# Fitting a minibinder to a halobacterial acetyltransferase

A phenylalanine on a target helix, flanked by histidines and acidic side chains, marks this site on a ribosomal protein N-acetylase from Halobacteria. The binder is an 88-residue helical miniprotein. Every structure and outcome here is computed; none is measured.

Target: MFPERIETERLRLDRISHDTVDVFALHEFYSDGADVDEMFEYWDSSPHETVKETHDYVDEAERSWDEGDGAKYVIRPTDGEDGAGVIAGTTGLYPHWDKRLANLGIILGTRFWGRGYAGERADAILAVAFDRLDLELVVAAHIDGNEKSRKAIETYVDRYDGRYEGRLRNWLPLADTVADVHRYTISRDEYVAATDR

Starting binder: MPDDPRVRARVAELAERLREQGEGRKSLYSNVEFLAERGPSDPERMRRSLEFYIAQYRREAAAEGIELASDPELEAELARYRERLARR

This is the structural model for those sequences.
Amino acid sequence: MFPERIETERLRLDRISHDTVDVFALHEFYSDGADVDEMFEYWDSSPHETVKETHDYVDEAERSWDEGDGAKYVIRPTDGEDGAGVIAGTTGLYPHWDKRLANLGIILGTRFWGRGYAGERADAILAVAFDRLDLELVVAAHIDGNEKSRKAIETYVDRYDGRYEGRLRNWLPLADTVADVHRYTISRDEYVAATDR
Amino acid sequence: MPDDPRVRARVAELAERLREQGEGRKSLYSNVEFLAERGPSDPERMRRSLEFYIAQYRREAAAEGIELASDPELEAELARYRERLARR
Repeated sequence: MFPERIETERLRLDRISHDTVDVFALHEFYSDGADVDEMFEYWDSSPHETVKETHDYVDEAERSWDEGDGAKYVIRPTDGEDGAGVIAGTTGLYPHWDKRLANLGIILGTRFWGRGYAGERADAILAVAFDRLDLELVVAAHIDGNEKSRKAIETYVDRYDGRYEGRLRNWLPLADTVADVHRYTISRDEYVAATDR
Repeated sequence: MPDDPRVRARVAELAERLREQGEGRKSLYSNVEFLAERGPSDPERMRRSLEFYIAQYRREAAAEGIELASDPELEAELARYRERLARR
């Protein structure tokens, strides 16, 4: 169903599993409190105080993968990039099969911002969603006020002639508040037209 | 690289001492215990992970206004542990 490895020009996305990811390295990434760059309904972005929390996160990533609920990957820059081989972030694809759509999500460490990695990984995951999974729509979103995420999402959504659909009030519950979310979409037809597929 | 069960045993001793010394260090105790159970056998990798978690705990304690340097039993145990690893 989901590909276990996805390669791009500058990135390698590896499935998050106990066989493929060192839980201590992943915990170091999650202990630093990296900002969430793209949100989805079920995203948990809280820092992991303990490596056990990260271990449980990997268990859930394996369960979601096996059940078809979501694919989670670590992002590693390839040889030639500054930070090659380091966990630069995590990303995922989260199908809602009854709606024939999937949400995206990404967290990048601040060291890796401004390199175009969010868009580069999005291009690869769109190919999975539309070409491999035969979905009809992909959804990207960010919390209101997150200008870095807005710019990244607008850039790749515009490249596919996708849509800004609006600001969704009270969309995302957080620990002690509720956030508005901005929703963007790319349809299969838009993807096909942009890629000559 | 070969496993060294002595490294894990040394970390398990540290985890038990830290657990005995107080509830205010739950994240450190949890992380050190996890290292003893599942951590790498290579002493240098284990040392880097342990030092990362001690540094994490110190940042948490400082944010809460807790002084770590006032716990001489903990400091003695950490010094003994660093000395054991240095002999590798």

Initially, binder F34, L35, P40 and Y53 surround target F24, while binder N31 hydrogen-bonds to the backbone of target E49 and V51. Each round mutates the incumbent, the best design so far. Below, residues belong to the binder unless marked as the target's.

## The helical face and its scaffold

Round 1. In helix 2, R38 hydrogen-bonds to target H55. In helix 3, S49 has no steady contact, F52 meets target E28, and Y53 touches target F24 and hydrogen-bonds to target H27. Will R38N/S49V/F52M/Y53F let the binder engage the target more strongly?

Result: Yes, the prediction is stronger, and this becomes the incumbent. Both hydrogen bonds go, but V49 and M52 reach target F24, and F53 adds target V51. Q56 and R59 gain hydrogen bonds to target H27 and S31, respectively. Fuller hydrophobic burial probably helps, though no mutation is isolated.

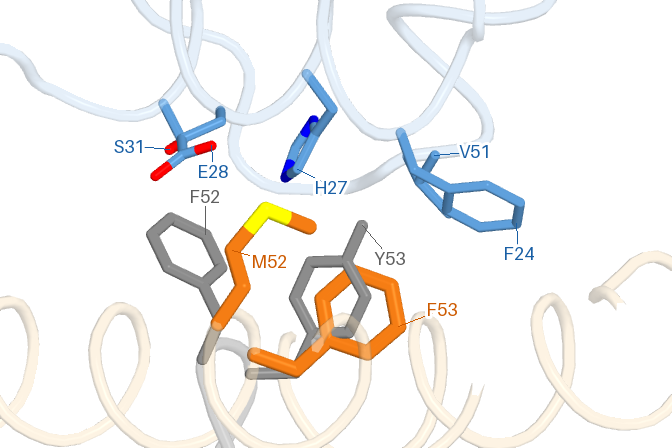
Y53F and F52M near target F24, H27, E28, S31 and V51, with old side chains gray, new ones orange and target residues blue. Dashes in these pictures mark polar contacts in a single prediction; the text counts only contacts that most of the models share.

Round 2. Loop residue P40 grazes target F24, and helix 3's R45 grazes target D22. M52 contacts target F24 and E28; Q56 contacts target H27, S31 and the E49 backbone. Is this binder improved by P40K/R45I/M52A/Q56K?

Result: It appears not; predicted binding worsens sharply, with no reliable placement. Alanine may remove packing, and lysine cannot accept hydrogen bonds as glutamine does.

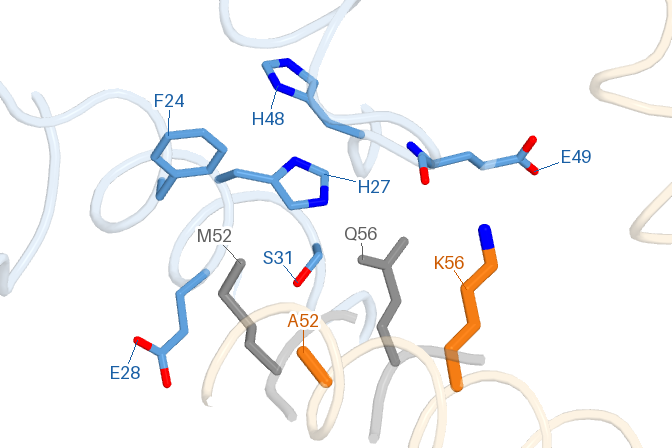
Q56K and M52A overlaid on the earlier pose, near target F24, H27, E28 and S31.

Round 3. R10 in helix 1 and E67 in a loop have no steady target contacts. Does R10I/E67D reduce affinity?

Result: No, predicted affinity increases, and both mutations are kept. Neither new residue engages the target, so contacts do not explain the gain.

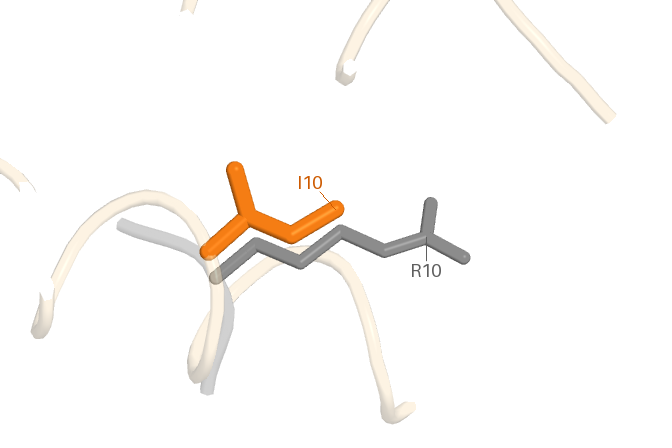
R10I, with no target residue close enough to draw.

## The polar rim

Round 4. In helix 2, S27 rests against target E49 and L35 against target F24. In helix 3, M52 meets target E28, while R59 hydrogen-bonds to target S31 and forms a salt bridge with target D32. Is S27A/L35F/M52E/R59Y worth pursuing for binding?

Result: No, it is predicted to bind far worse, and its pose is uncertain. Glutamate may repel target E28, while tyrosine cannot supply the salt bridge.

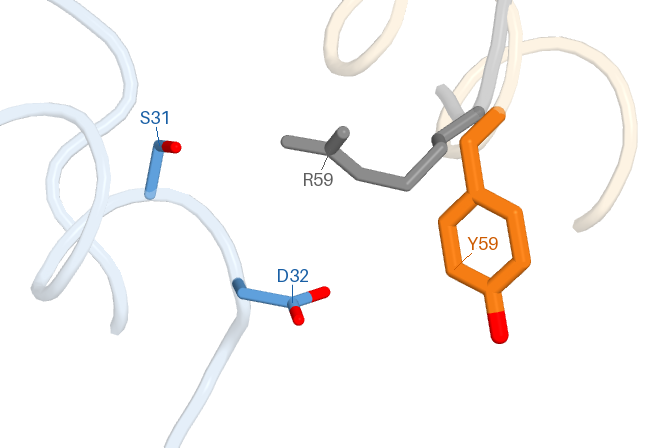
R59Y overlaid on the earlier pose, near target S31 and D32.

Round 5. N31 in helix 2 bonds to the target's E49 and V51 backbone and touches target T50; S27, M52 and R59 sit as before. How does S27V/N31T/M52R/R59T affect binding strength?

Result: Predicted strength falls steeply, without a dependable pose. Threonine plausibly replaces neither asparagine's amide nor arginine's reach and charge.

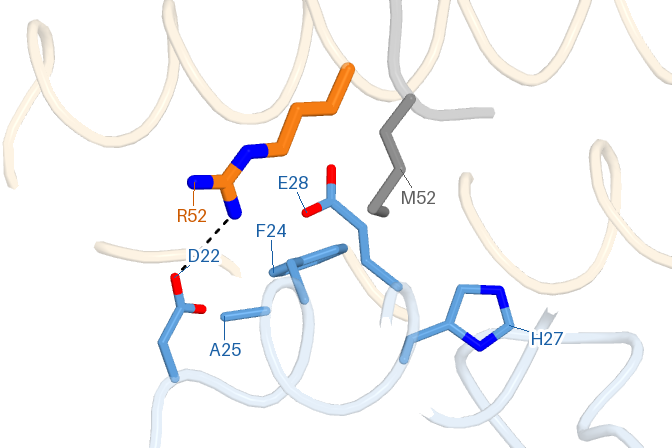
M52R near target D22, F24, A25, H27 and E28.

Round 6. N38 grazes target F24 and, in helix 3, E60 grazes target E49. Q56 and R59 engage the rim around target S31. Will N38S/Q56H/R59S/E60R strengthen engagement?

Result: No, modelled binding is much weaker. H56 bonds to target S31 but loses target H27 and E49, and S59 holds nothing. R60 contacts target E49, apparently too little compensation for the lost polar network.

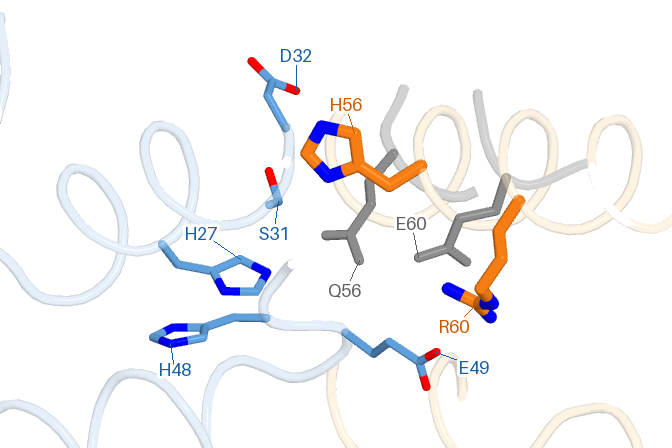
Q56H and E60R near target H27, S31, D32, H48 and E49.

## Around the aromatic patch

Round 7. S30 in helix 2 brushes target T50, loop residue G39 brushes target F24, and E60 brushes target E49. V49 lies against target F24. Is the binder improved by S30Q/G39F/V49L/E60H?

Result: It appears not; predicted binding worsens greatly. Q30 contacts target T50, F39 target V23 and F24, L49 target F24, and H60 target S31. Yet F34 loses target F24 and F53 loses target H27, suggesting that added bulk displaces the central aromatics.

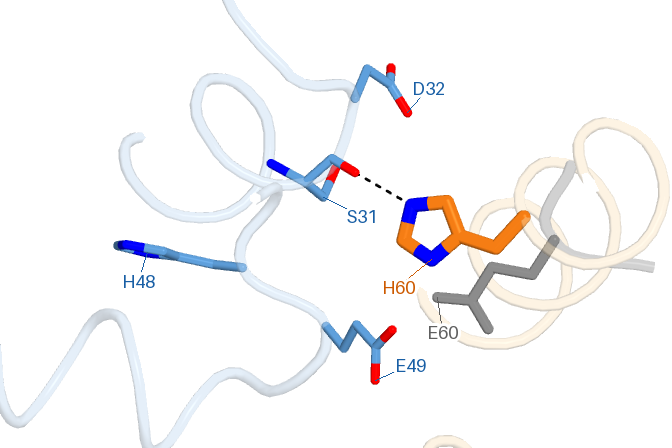
E60H near target S31, D32, H48 and E49.

Round 8. F53 touches target F24, H27 and V51, and R59 holds target S31 and D32. R45 and E60 skim target D22 and E49, respectively. Does R45E/F53Y/R59F/E60K reduce affinity?

Result: Yes, computed affinity drops a long way. Y53 keeps the same neighbours, but E45 and F59 have no steady contact. Q56 trades its usual contacts for a hydrogen bond to target S31. Disruption of the rim is the likelier cause.

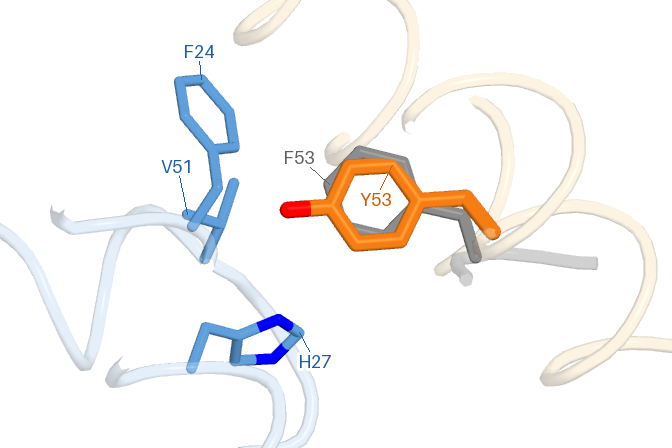
F53Y near target F24, H27 and V51.

## The edges

Round 9. P2, in the N-terminal loop, has no steady contact, and R45 only skims target D22. Is P2E/R45Q worth pursuing?

Result: Not for binding, which is predicted to be about unchanged. Neither new residue holds the target, so the contact with target D22 seems dispensable. The incumbent stays.

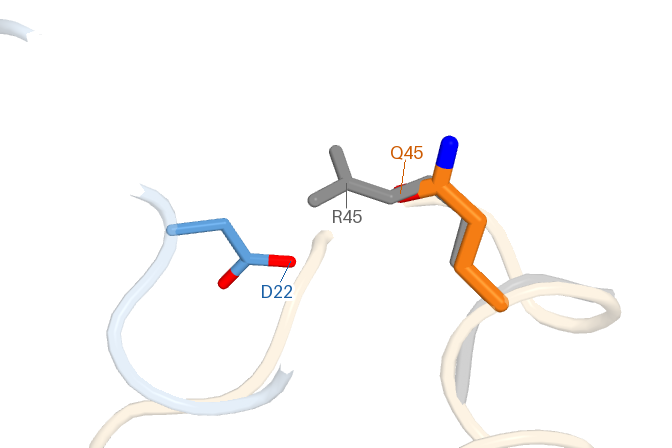
R45Q near target D22.

Round 10. S27 rests against target E49, with R45 still near target D22. What does S27A/R45Q do to binding strength?

Result: Predicted strength is essentially unaffected, and the incumbent stays. A27 lightly touches target E49 and T50, while F34 loses target K52. The serine hydroxyl appears unnecessary.

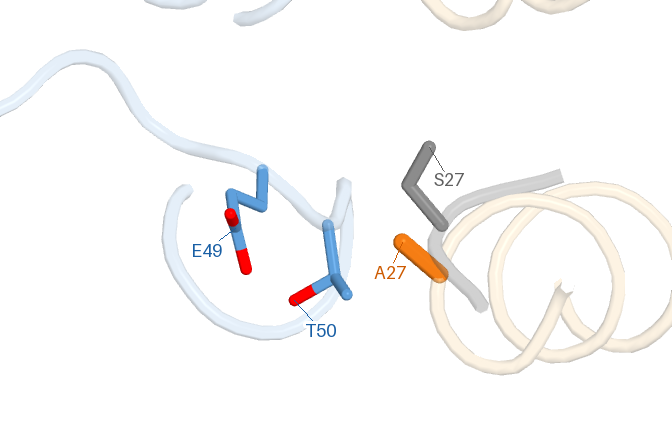
S27A near target E49 and T50.

## Helix 2 and its neighbours

Round 11. F34 in helix 2 nestles among target F24, V51, K52 and H55. S30 brushes target T50, N31 bonds to the target backbone, and R59 pairs with target D32. Will S30D/N31L/F34N/R59Q tighten engagement?

Result: No, predicted binding is far weaker, with no credible pose. Removing an aromatic ring, a hydrogen-bonding amide and a charge together leaves the blame unresolved.

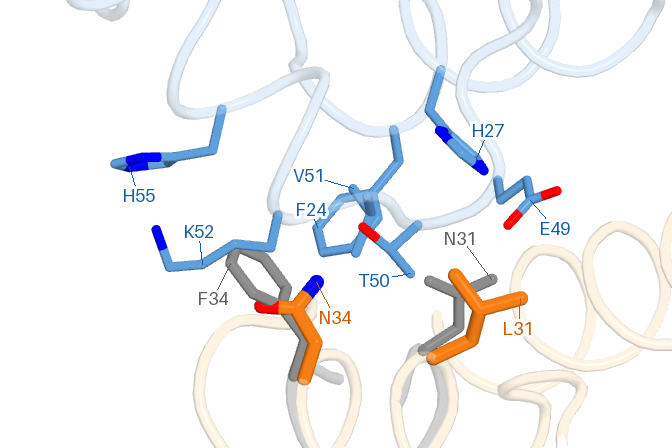
F34N and N31L overlaid on the earlier pose, near target F24, E49, T50, V51, K52 and H55.

Round 12. N31 bonds to the backbone of target E49 and V51, while G39 grazes target F24. Is the binder improved by N31S/G39R?

Result: It appears not; predicted binding worsens drastically and placement becomes uncertain. Serine is probably too short to span both backbone groups, though replacing glycine could also strain the loop.

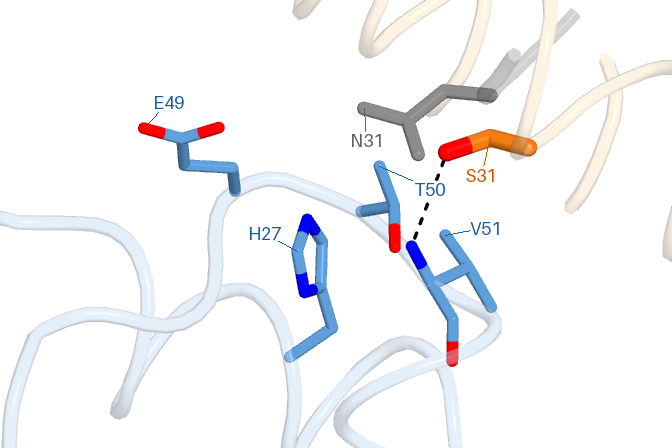
N31S near target H27, E49, T50 and V51.

Round 13. N31, Q56 and R59 supply the interface's hydrogen bonds, and M52 meets target E28. Does N31S/M52S/Q56R/R59E reduce affinity?

Result: Yes, predicted affinity plunges, and no pose is trustworthy. Both amides are gone, and E59 would likely repel target D32.

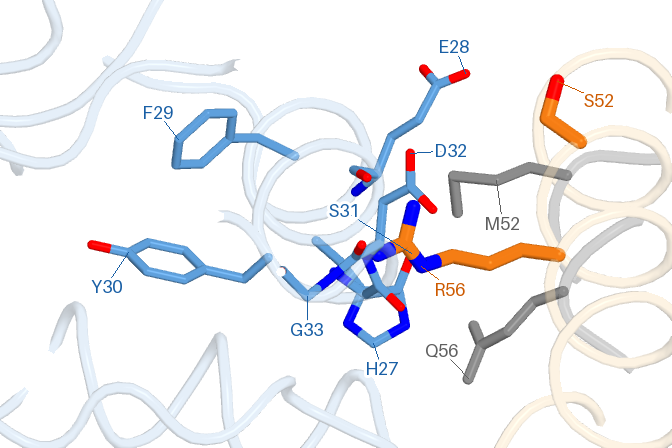
Q56R and M52S overlaid on the earlier pose, near target H27, E28, S31 and D32.

Round 14. P2, Q21 in helix 1 and R25 in the following loop lack steady contacts; S27 touches target E49. Is P2E/Q21R/R25P/S27A worth pursuing?

Result: Yes, it is predicted to bind better and becomes the incumbent. A27 still touches target E49, and the others remain unengaged. Contacts offer no explanation, although proline might stiffen the loop leading into helix 2.

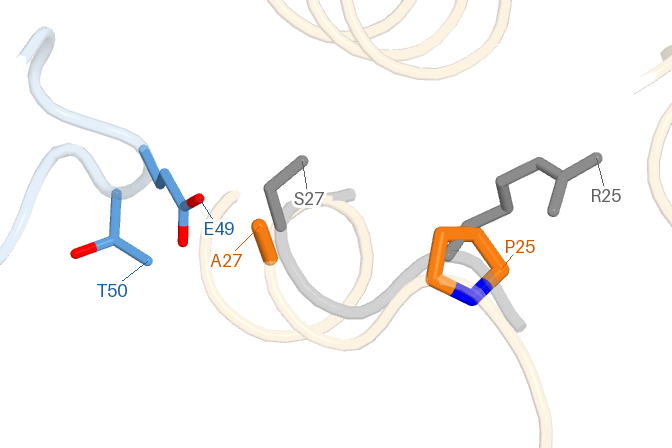
S27A and R25P, with target E49 and T50.

Round 15. Along helix 2, A27 touches target E49, N31 bonds to the target backbone, F34 sits among target F24, V51, K52 and H55, and N38 grazes target F24. How does A27N/N31V/F34V/N38V affect binding strength?

Result: Computed strength decreases greatly, leaving the pose unresolved. Valine lacks both the amide and the broad ring, and several valines may also destabilize the helix.

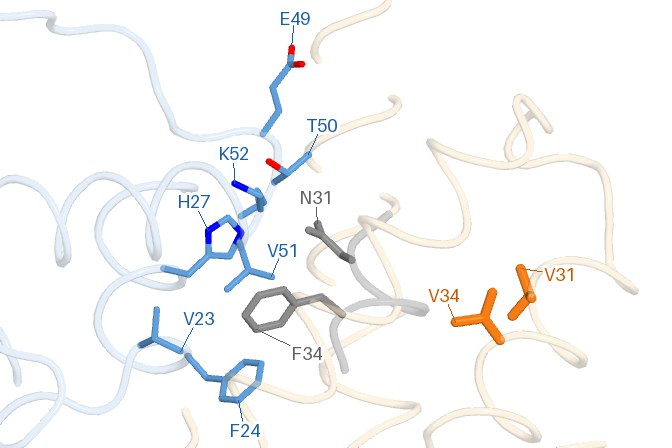
F34V and N31V overlaid on the earlier pose, near target F24, E49, T50, V51 and K52.

## Helix 3 against the aromatic patch

Round 16. V49 and M52 both contact target F24, and M52 also meets target E28. Will V49A/M52R let the binder engage more strongly?

Result: No, predicted binding is weaker. R52 hydrogen-bonds to target H27 and still touches target E28, but both positions lose target F24, and Q56 loses target H27 and S31. The new bond apparently cannot repay those losses.

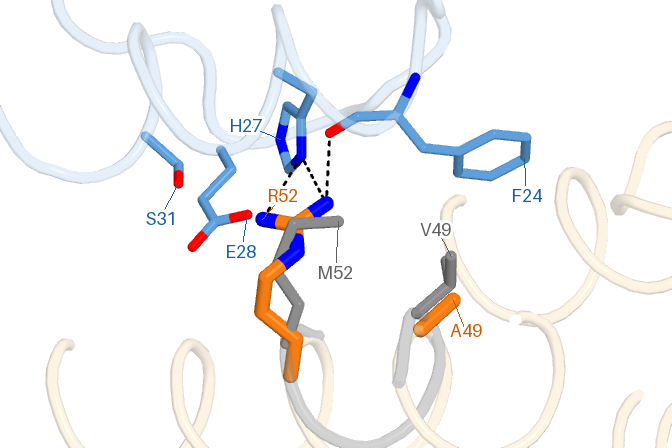
M52R and V49A near target F24, H27, E28 and S31.

## What this target wants

The best design carries the mutations of rounds 1, 3 and 14. Its modelled interface is confident, and its predicted binding far exceeds the start's.

Final binder: MEDDPRVRAIVAELAERLRERGEGPKALYSNVEFLAENGPSDPERMRRVLEMFIAQYRREAAAEGIDLASDPELEAELARYRERLARR

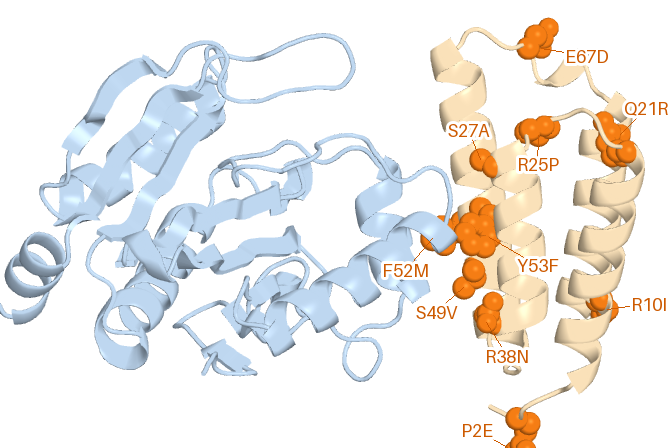
The final complex, with the target pale blue, the binder pale orange and side chains differing from the start as orange spheres.

The predictions favor a hydrophobic cradle for target F24: aromatic F34 and F53, with aliphatic L35, V49 and M52. Around it they favor an asparagine at binder position 31 for the target's E49 and V51 backbone, a glutamine at 56 for target H27 and the nearby backbone, and an arginine at 59 for target S31 and D32. Every variant replacing one of those three fares far worse, although always alongside other mutations.

Binder position 27 accepts a small serine or alanine, and R45 seems optional. The predictions argue against shrinking the cradle, putting charge at position 52, or adding bulk that displaces the aromatics, even when it brings new contacts.